Varying an antibody Fv against Bacillus alkaline phosphatase

Our target is an alkaline phosphatase from Bacillus, possibly just one domain of it. The site is a patch of strands and adjoining loops, with both charged and nonpolar side chains.

Here is the target: MANLIRKLRHPKEPQNLSFTATSDSISVKWDAVEGATSYNVYRGADKRLDKNVTDTSYVATGMNPDTKLTINVTAVNEAGESPMSEIVTQTEPASTGE

And here is the starting Fv: VH: QVQLQESGPGLVKPSETLSLTCTVSGFSSSDDSWHWVRQAPGKGLEWLGVIYSEGTTDYNTPFTSRLTISVDTSKNQFSLKLSSVTAADTAVYYCARVSSGAFDHWGQGTLVTVSS VL: EIVLTQSPDFQSVTPKEKVTITCRASQSVDNRLHWYQQKPDQSPKLLIKHASTLQSGIPSRFSGSGSGTDFTLTINSLEAEDAATYYCQQSIDAPRTFGQGTKLEIK

Folding the sequences together gives this model.
């Protein structure tokens, strides 16, 4: 029977979010969540769904320099989606002719 | 308080490039995004694309090869260029601000007719 | 691409009546579903955001409900000025998409 109901727990939210940046990109990492099959990555304060990934990292490119970007990450399994874990990132300033 | 105003030619010849500018007055925040939406006469709303405050763009699939959205922050403007137009591109073009996913401010719209 | 299907396409309605318009999404959009009103020769106007939050300045006779795939816009006591075309729109994923529209006319 393919329609068996499962008693699974919702995954816990990702922990230990961190980021690195260039002047036009950011890279976010987090710790793997036990039992997660994937992660949803949401961008901006409007929390728009950008990507579902199986790794514990995410890269955004093509950004303006010195610009904030809010990232929210959830863990996903068959029971559903975890609460969001949020990090505010910021690209580096553009190089100047100083 | 935010106001948007489209400007550009109302008549474009087939195979040429449709070019519009949206001038934004009032203040925008880093959370806003800037969209183009069009409506062919008697038809529904069609999303064309967006430029986000972080500088990235996203375009509706049919337009990925023809559409460019850009921003000029010094003039508080963002622009649409749609190349290789045909009569099917005749529509009212709206610029709009999105906040938290919702189109909460719209320009008045400008009719662009593609005709020889 | 997420398809939004509205029902009905058209409805002729009597003032003071309750009107409901539905929007069905081809996959879950959670609560990222918004409703707009467009009168002839005017820009769309935001009515309801995030399924059920009434936009500032919109009369309280408008309400929204639903989550996931099934959404409803309700006008609890129709006024003559509510004759317009209504659109739903999702913001969970790209491309952003609109429903095909529901036109309300006054009998």
């Amino acid at each position: 029977m393919a329609n068996l109901i499962r008693k699974l727990r919702h995954p816990k939210e990702p922990q230990n979010l961190s980021f690195t940046a260039t002047s036009d990109s950011i890279s976010v990492k987090w710790d793997a969540v036990e039992g997660a099959t994937s992660y949803n990555v949401y961008r901006g304060a409007d929390k728009r769904l950008d990507k579902n990934v199986t790794d514990t990292s995410y890269v955004a490119t093509g950004m303006n320099p010195d610009t904030k970007l809010t990232i929210n990450v959830t863990a996903v399994n068959e029971a559903g989606e975890s609460p969001m874990s949020e990090i505010v990132t910021q690209t580096e300033p553009a190089s100047t002719g100083e | 308080q935010v106001q948007l105003q489209e400007s550009g030619p109302g008549l474009v010849k087939p195979s040429e490039t449709l070019s519009l500018t949206c001038t934004v007055s009032g203040f925008s925040s880093s959370d806003d995004s800037w969209h183009w939406v069009r409506q062919a006469p008697g038809k529904g709303l069609e999303w064309l694309g967006v430029i986000y405050s972080e500088g990235t763009t996203d375009y509706n699939t049919p337009f990925t090869s023809r559409l460019t959205i850009s921003v000029d922050t010094s003039k508080n403007q963002f622009s649409l260029k749609l190349s290789s137009v045909t009569a099917a591109d005749t529509a009212v073009y709206y610029c709009a601000r999105v906040s938290s996913g919702a189109f909460d401010h719209w320009g008045q719209g400008t009719l662009v007719t593609v005709s020889s | 691409e997420i398809v939004l299907t509205q029902s009905p396409d058209f409805q002729s309605v009597t003032p003071k009546e309750k009107v409901t318009i539905t929007c069905r999404a081809s996959q879950s959009v959670d609560n990222r579903l918004h409703w707009y009103q467009q009168k002839p020769d005017q820009s769309p106007k935001l009515l309801i955001k995030h399924a059920s939050t009434l936009q500032s300045g919109i009369p309280s006779r408008f309400s929204g409900s639903g989550s996931g795939t099934d959404f409803t816009l309700t006008i609890n006591s129709l006024e003559a000025e509510d004759a317009a075309t209504y659109y739903c729109q999702q913001s969970i994923d790209a491309p952003r998409t609109f429903g095909q529209g529901t036109k309300l006319e006054i009998k």

Nothing here has been assayed, and all structures and effects on binding are a model's predictions. Numbering runs sequentially along each chain. Binder residues are marked VH or VL, and each step is compared with the incumbent, the best design so far.

We begin with tyrosine in place of VL Arg96, and predicted binding is reduced. This CDR-L3 arginine sits near the target's Arg48, an apparent repulsion, yet the tyrosine variant cannot be placed reliably. The contacts don't explain why.

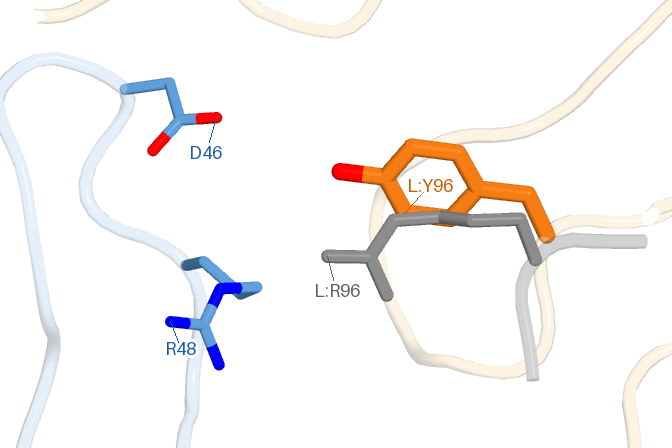
Tyrosine (orange) in place of VL Arg96 (gray), with target Asp46 and Arg48 (blue). In every panel, a dashed line is a polar contact in that particular model; the description keeps to bonds found in a majority of the models.

Next, arginine in place of VH Gly101 is predicted to bind more weakly. The glycine, in CDR-H3, just grazes the target's Asp46. Arginine might seem a natural partner, but no dependable complex emerges, perhaps because target Lys47 and Arg48 lie next door.

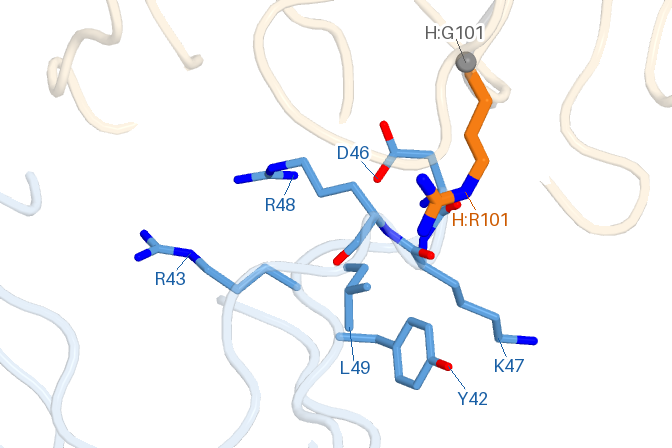
Arginine in place of VH Gly101, overlaid on the earlier pose, with target Asp46, Lys47 and Arg48.

Now take tryptophan in place of VH Tyr52 and asparagine in place of VH Gly55, both in CDR-H2. Predicted binding is essentially unchanged, so the incumbent stays. Tryptophan gives up tyrosine's hydrogen bond to target Arg48 but rests against it and Asp46, while asparagine leans on target Asn64. Elsewhere, a backbone hydrogen bond to target Asp46 appears and those to Asn64 and Leu49 vanish, so gains and losses may cancel.

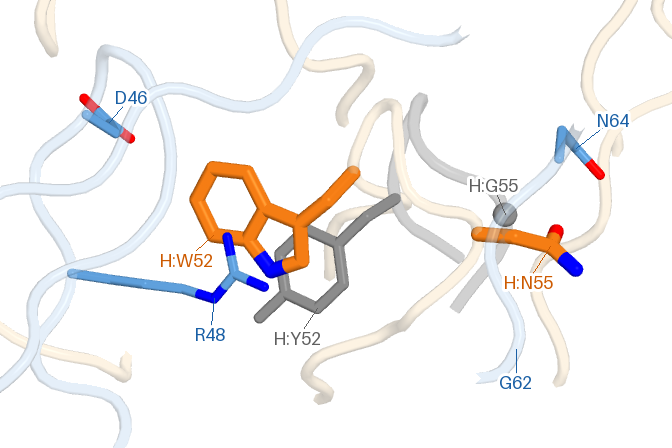
Tryptophan in place of VH Tyr52 and asparagine in place of VH Gly55, with target Asp46, Arg48 and Asn64.

With arginine in place of VH Glu54, predicted affinity is lower. The glutamate forms salt bridges with the target's Arg43 and Arg48, and the variant finds no convincing fit. We have probably turned attraction into repulsion.

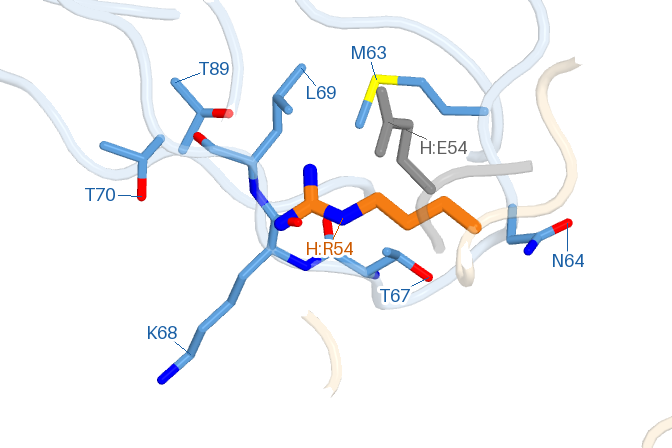
Arginine in place of VH Glu54, overlaid on the earlier pose, with target Met63, Asn64 and Lys68.

Leucine in place of VL Ile92 is predicted to bind more tightly, and this becomes the incumbent. Both residues make the same backbone hydrogen bond from CDR-L3 to the target's Leu49, so the contacts offer no explanation. Possibly it helps that leucine branches farther from the backbone.

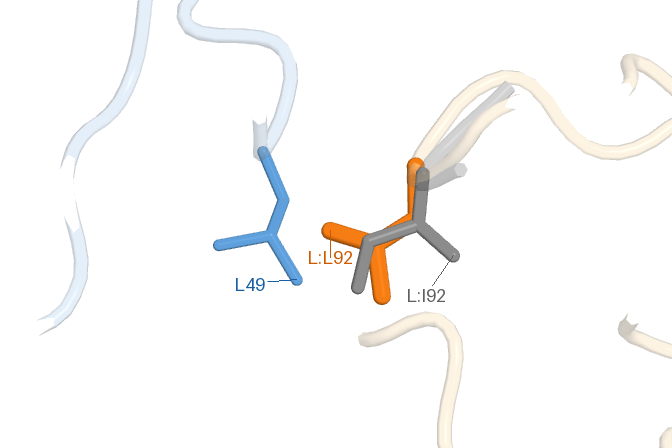
Leucine in place of VL Ile92, beside target Leu49.

The next step puts lysine in place of VH Tyr52 and asparagine in place of VH Gly55. Predicted binding is greatly reduced, and the arrangement is uncertain. The same asparagine was tolerated alongside tryptophan, so suspicion falls on lysine, which trades a ring against target Arg48 for a like charge.

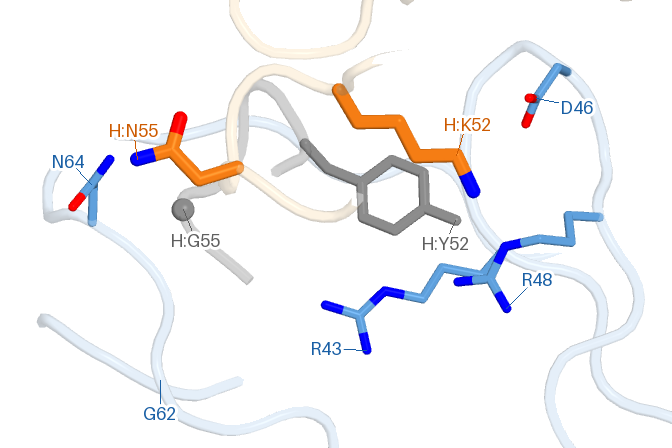
Lysine in place of VH Tyr52 and asparagine in place of VH Gly55, with target Arg43, Arg48 and Asn64.

Lysine in place of VH Thr56, together with glutamate in place of VL Arg32, is expected to give a weaker binder. In the incumbent, the threonine hydrogen bonds to target Arg43, and the CDR-L1 arginine to the backbone of target Lys47. Now the Fv sits differently, with lysine near the positive target Arg48 and glutamate lacking a lasting partner. Either replacement could be responsible.

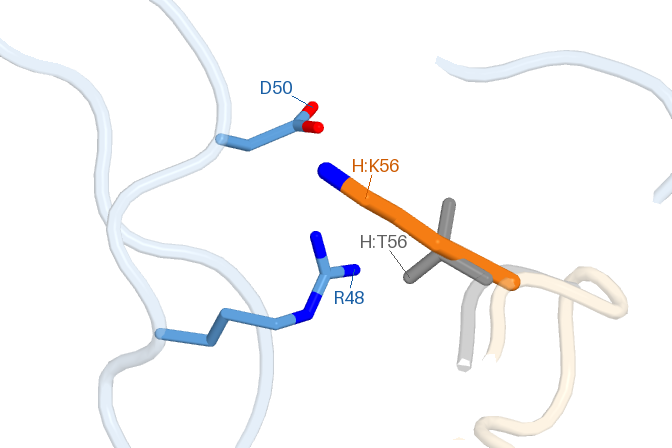
Lysine in place of VH Thr56, with the old binder overlaid on the new pose, near target Arg48 and Asp50.

What about tyrosine in place of VL Arg32? Predicted affinity is much lower, with no settled complex. Arginine lies along the target's Lys47 while bonding to its backbone, and a rigid ring presumably cannot do both.

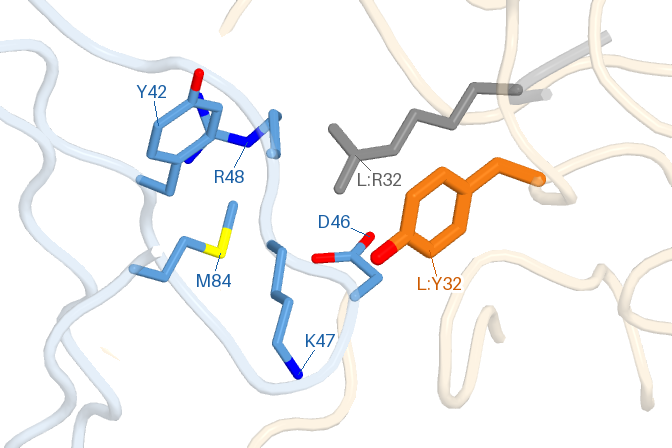
Tyrosine in place of VL Arg32, with target Tyr42, Lys47 and Met84.

Tryptophan in place of VH Thr56 is predicted to bind far more weakly. Threonine fits against target Met63 while bonding to Arg43, whereas the variant cannot be positioned with confidence. The indole may simply be too large.

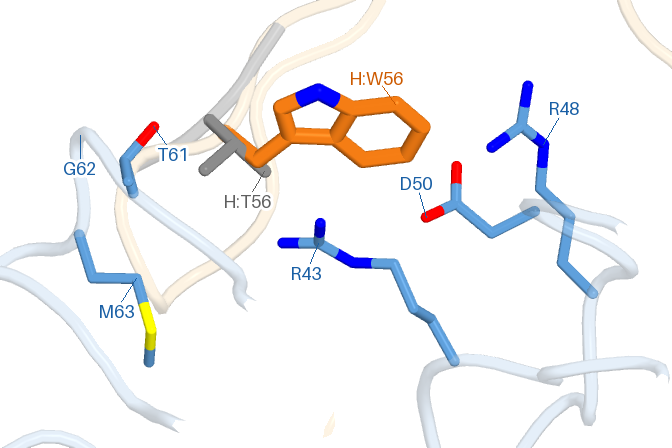
Tryptophan in place of VH Thr56, with target Arg43, Arg48 and Met63.

We return to tyrosine in place of VL Arg96, now with VL Leu92 present, and predicted binding is again reduced. The like-charge pairing is gone, but tyrosine only skims target Asp46 and Arg48, and VH Ser53 loses its backbone hydrogen bond to target Asn64. Removing an apparent repulsion need not help.

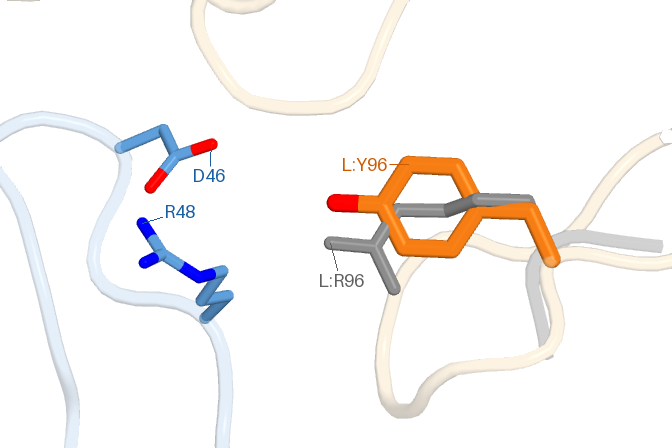
Tyrosine in place of VL Arg96, near target Asp46 and Arg48.

Valine in place of VL Leu92 is expected to make a much weaker binder. Leucine holds a backbone hydrogen bond to target Leu49, while valine yields no trustworthy structure. Valine branches near the backbone like isoleucine and is shorter still, so both shape and reach may matter.

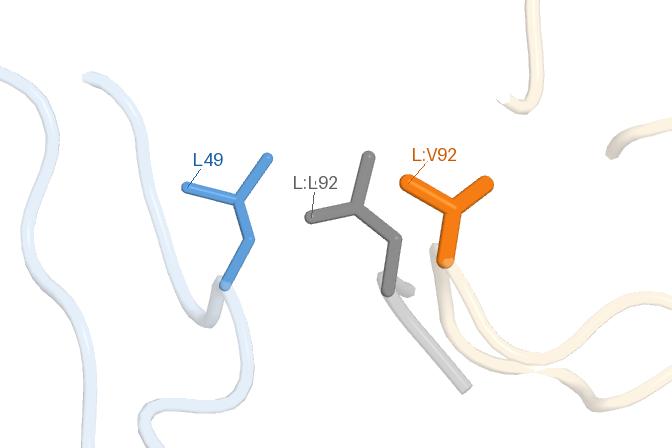
Valine in place of VL Leu92, beside target Leu49.

Now we put glutamate in place of VH Asp31 and alanine in place of VH Gly55. Predicted binding is improved, and both carry forward. In CDR-H1, aspartate merely rested on target Ala45. Glutamate, one carbon longer, hydrogen bonds to the backbones of target Ala45 and Thr70 and to the Thr70 side chain, and lies against Lys68 and Leu69. Alanine, like glycine, makes little contact. Meanwhile VL Arg96 gains a salt bridge to target Asp46, and VH Thr56 leaves target Met63. Glutamate's reach is a plausible cause, though this step doesn't isolate it.

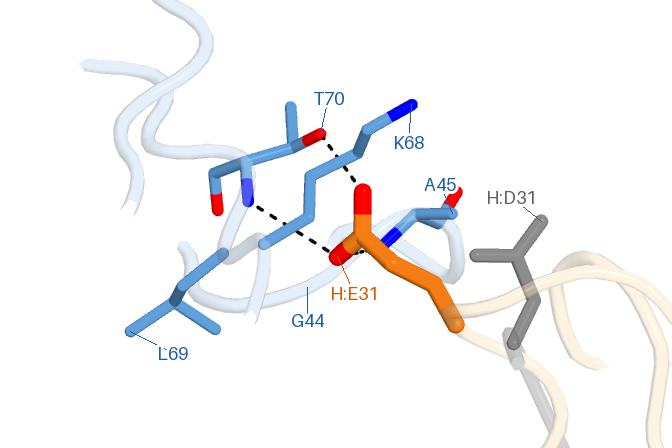
Glutamate in place of VH Asp31, with target Ala45, Lys68, Leu69 and Thr70.

On this incumbent we revisit tryptophan in place of VH Thr56, and predicted affinity is far lower. Threonine now only brushes target Arg43 and Arg48, yet tryptophan again leaves the complex unresolved. Light contact, it seems, doesn't imply spare room.

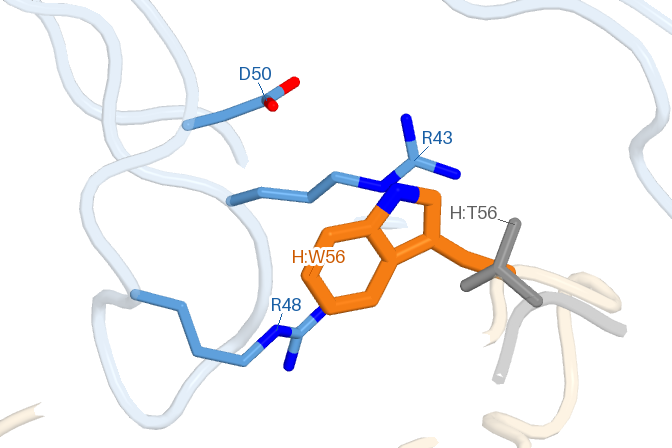
Tryptophan in place of VH Thr56, with target Arg43, Arg48 and Asp50.

With glutamine in place of VL Asp93, predicted affinity is higher, and we have a new incumbent. Neither residue does more than graze target Leu49, so the benefit may be indirect. VL Leu92 now nestles against Leu49, VH Ala55 meets target Asn64, and VL Arg96 is no longer close to target Arg48, although VH Ser53 loses its backbone bond to Asn64.

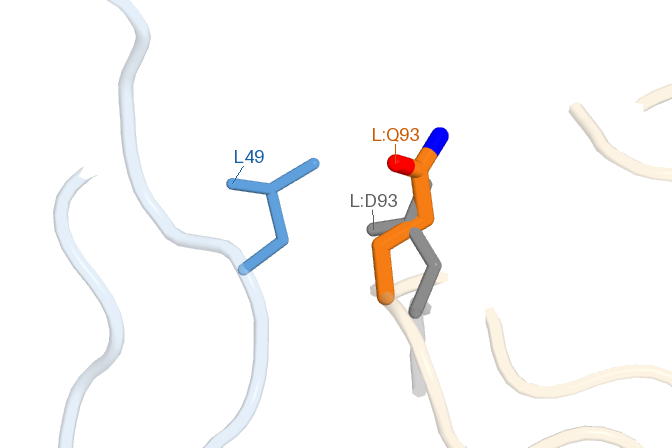
Glutamine in place of VL Asp93, beside target Leu49.

Tryptophan in place of VH Glu54 is predicted to bind much more weakly. A bulky neutral ring cannot keep the salt bridges to target Arg43 and Arg48, and no reliable fit is found. Together with the arginine result, this suggests a need for negative charge here.

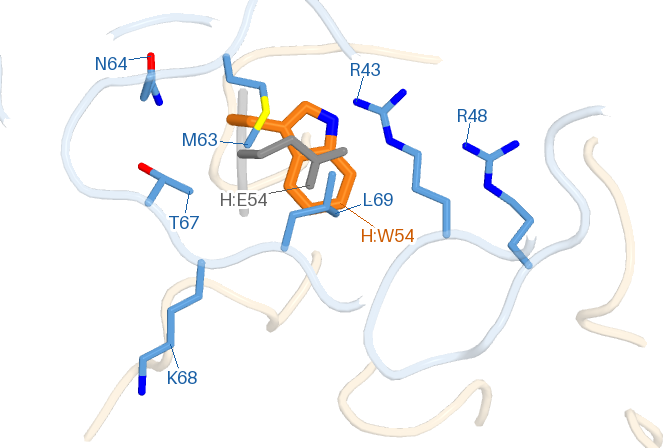
Tryptophan in place of VH Glu54, with target Arg43, Arg48, Met63 and Asn64.

Then comes aspartate in place of VH Ser30, with tyrosine in place of VL Gln93. Predicted binding is about unchanged, and neither is kept. Aspartate forms a salt bridge with target Lys68, which serine scarcely reached, and tyrosine settles against target Leu49. VL Leu92 also meets target Tyr42, but VH Thr56 loses the hydrogen bond it makes to target Arg43 in the incumbent, perhaps offsetting the gains.

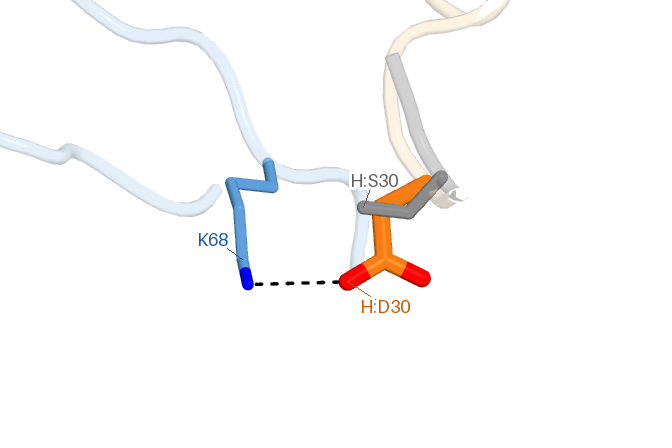
Aspartate in place of VH Ser30, beside target Lys68.

The best design overall therefore carries VH Glu31 and Ala55 with VL Leu92 and Gln93. It is predicted to bind far more tightly than the start, through a confidently modelled interface.

Here is its sequence: VH: QVQLQESGPGLVKPSETLSLTCTVSGFSSSEDSWHWVRQAPGKGLEWLGVIYSEATTDYNTPFTSRLTISVDTSKNQFSLKLSSVTAADTAVYYCARVSSGAFDHWGQGTLVTVSS VL: EIVLTQSPDFQSVTPKEKVTITCRASQSVDNRLHWYQQKPDQSPKLLIKHASTLQSGIPSRFSGSGSGTDFTLTINSLEAEDAATYYCQQSLQAPRTFGQGTKLEIK

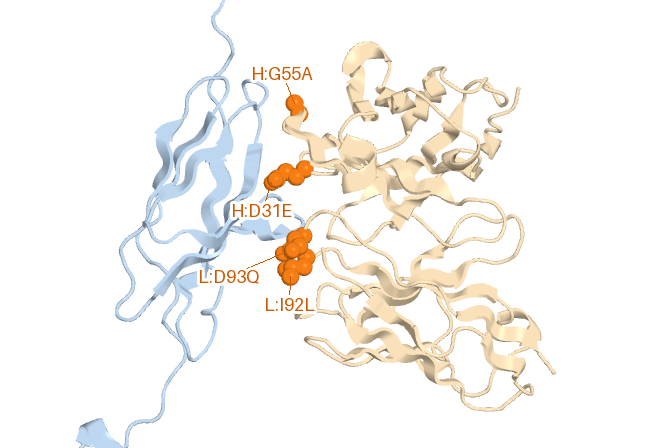
The whole final complex, target pale blue and binder pale orange, with side chains that differ from the start as orange spheres.

So what does this target want? In VH, the predictions favor glutamate at 54 to pair with the target's Arg43 and Arg48, an aromatic ring at 52 against Arg48, and a small polar threonine at 56. They also favor glutamate at VH 31, reaching target Ala45 and Thr70, in company with alanine at VH 55.

In VL, they favor arginine at 32 for the backbone of target Lys47, arginine at 96 near target Asp46, leucine at 92 against target Leu49, and neutral glutamine over aspartate at 93.

They argue against positive charge at VH 52, 54 or 101, tryptophan at VH 54 or 56, valine at VL 92, and tyrosine for either VL arginine. And extra contacts in one place do not guarantee tighter predicted binding when others are lost.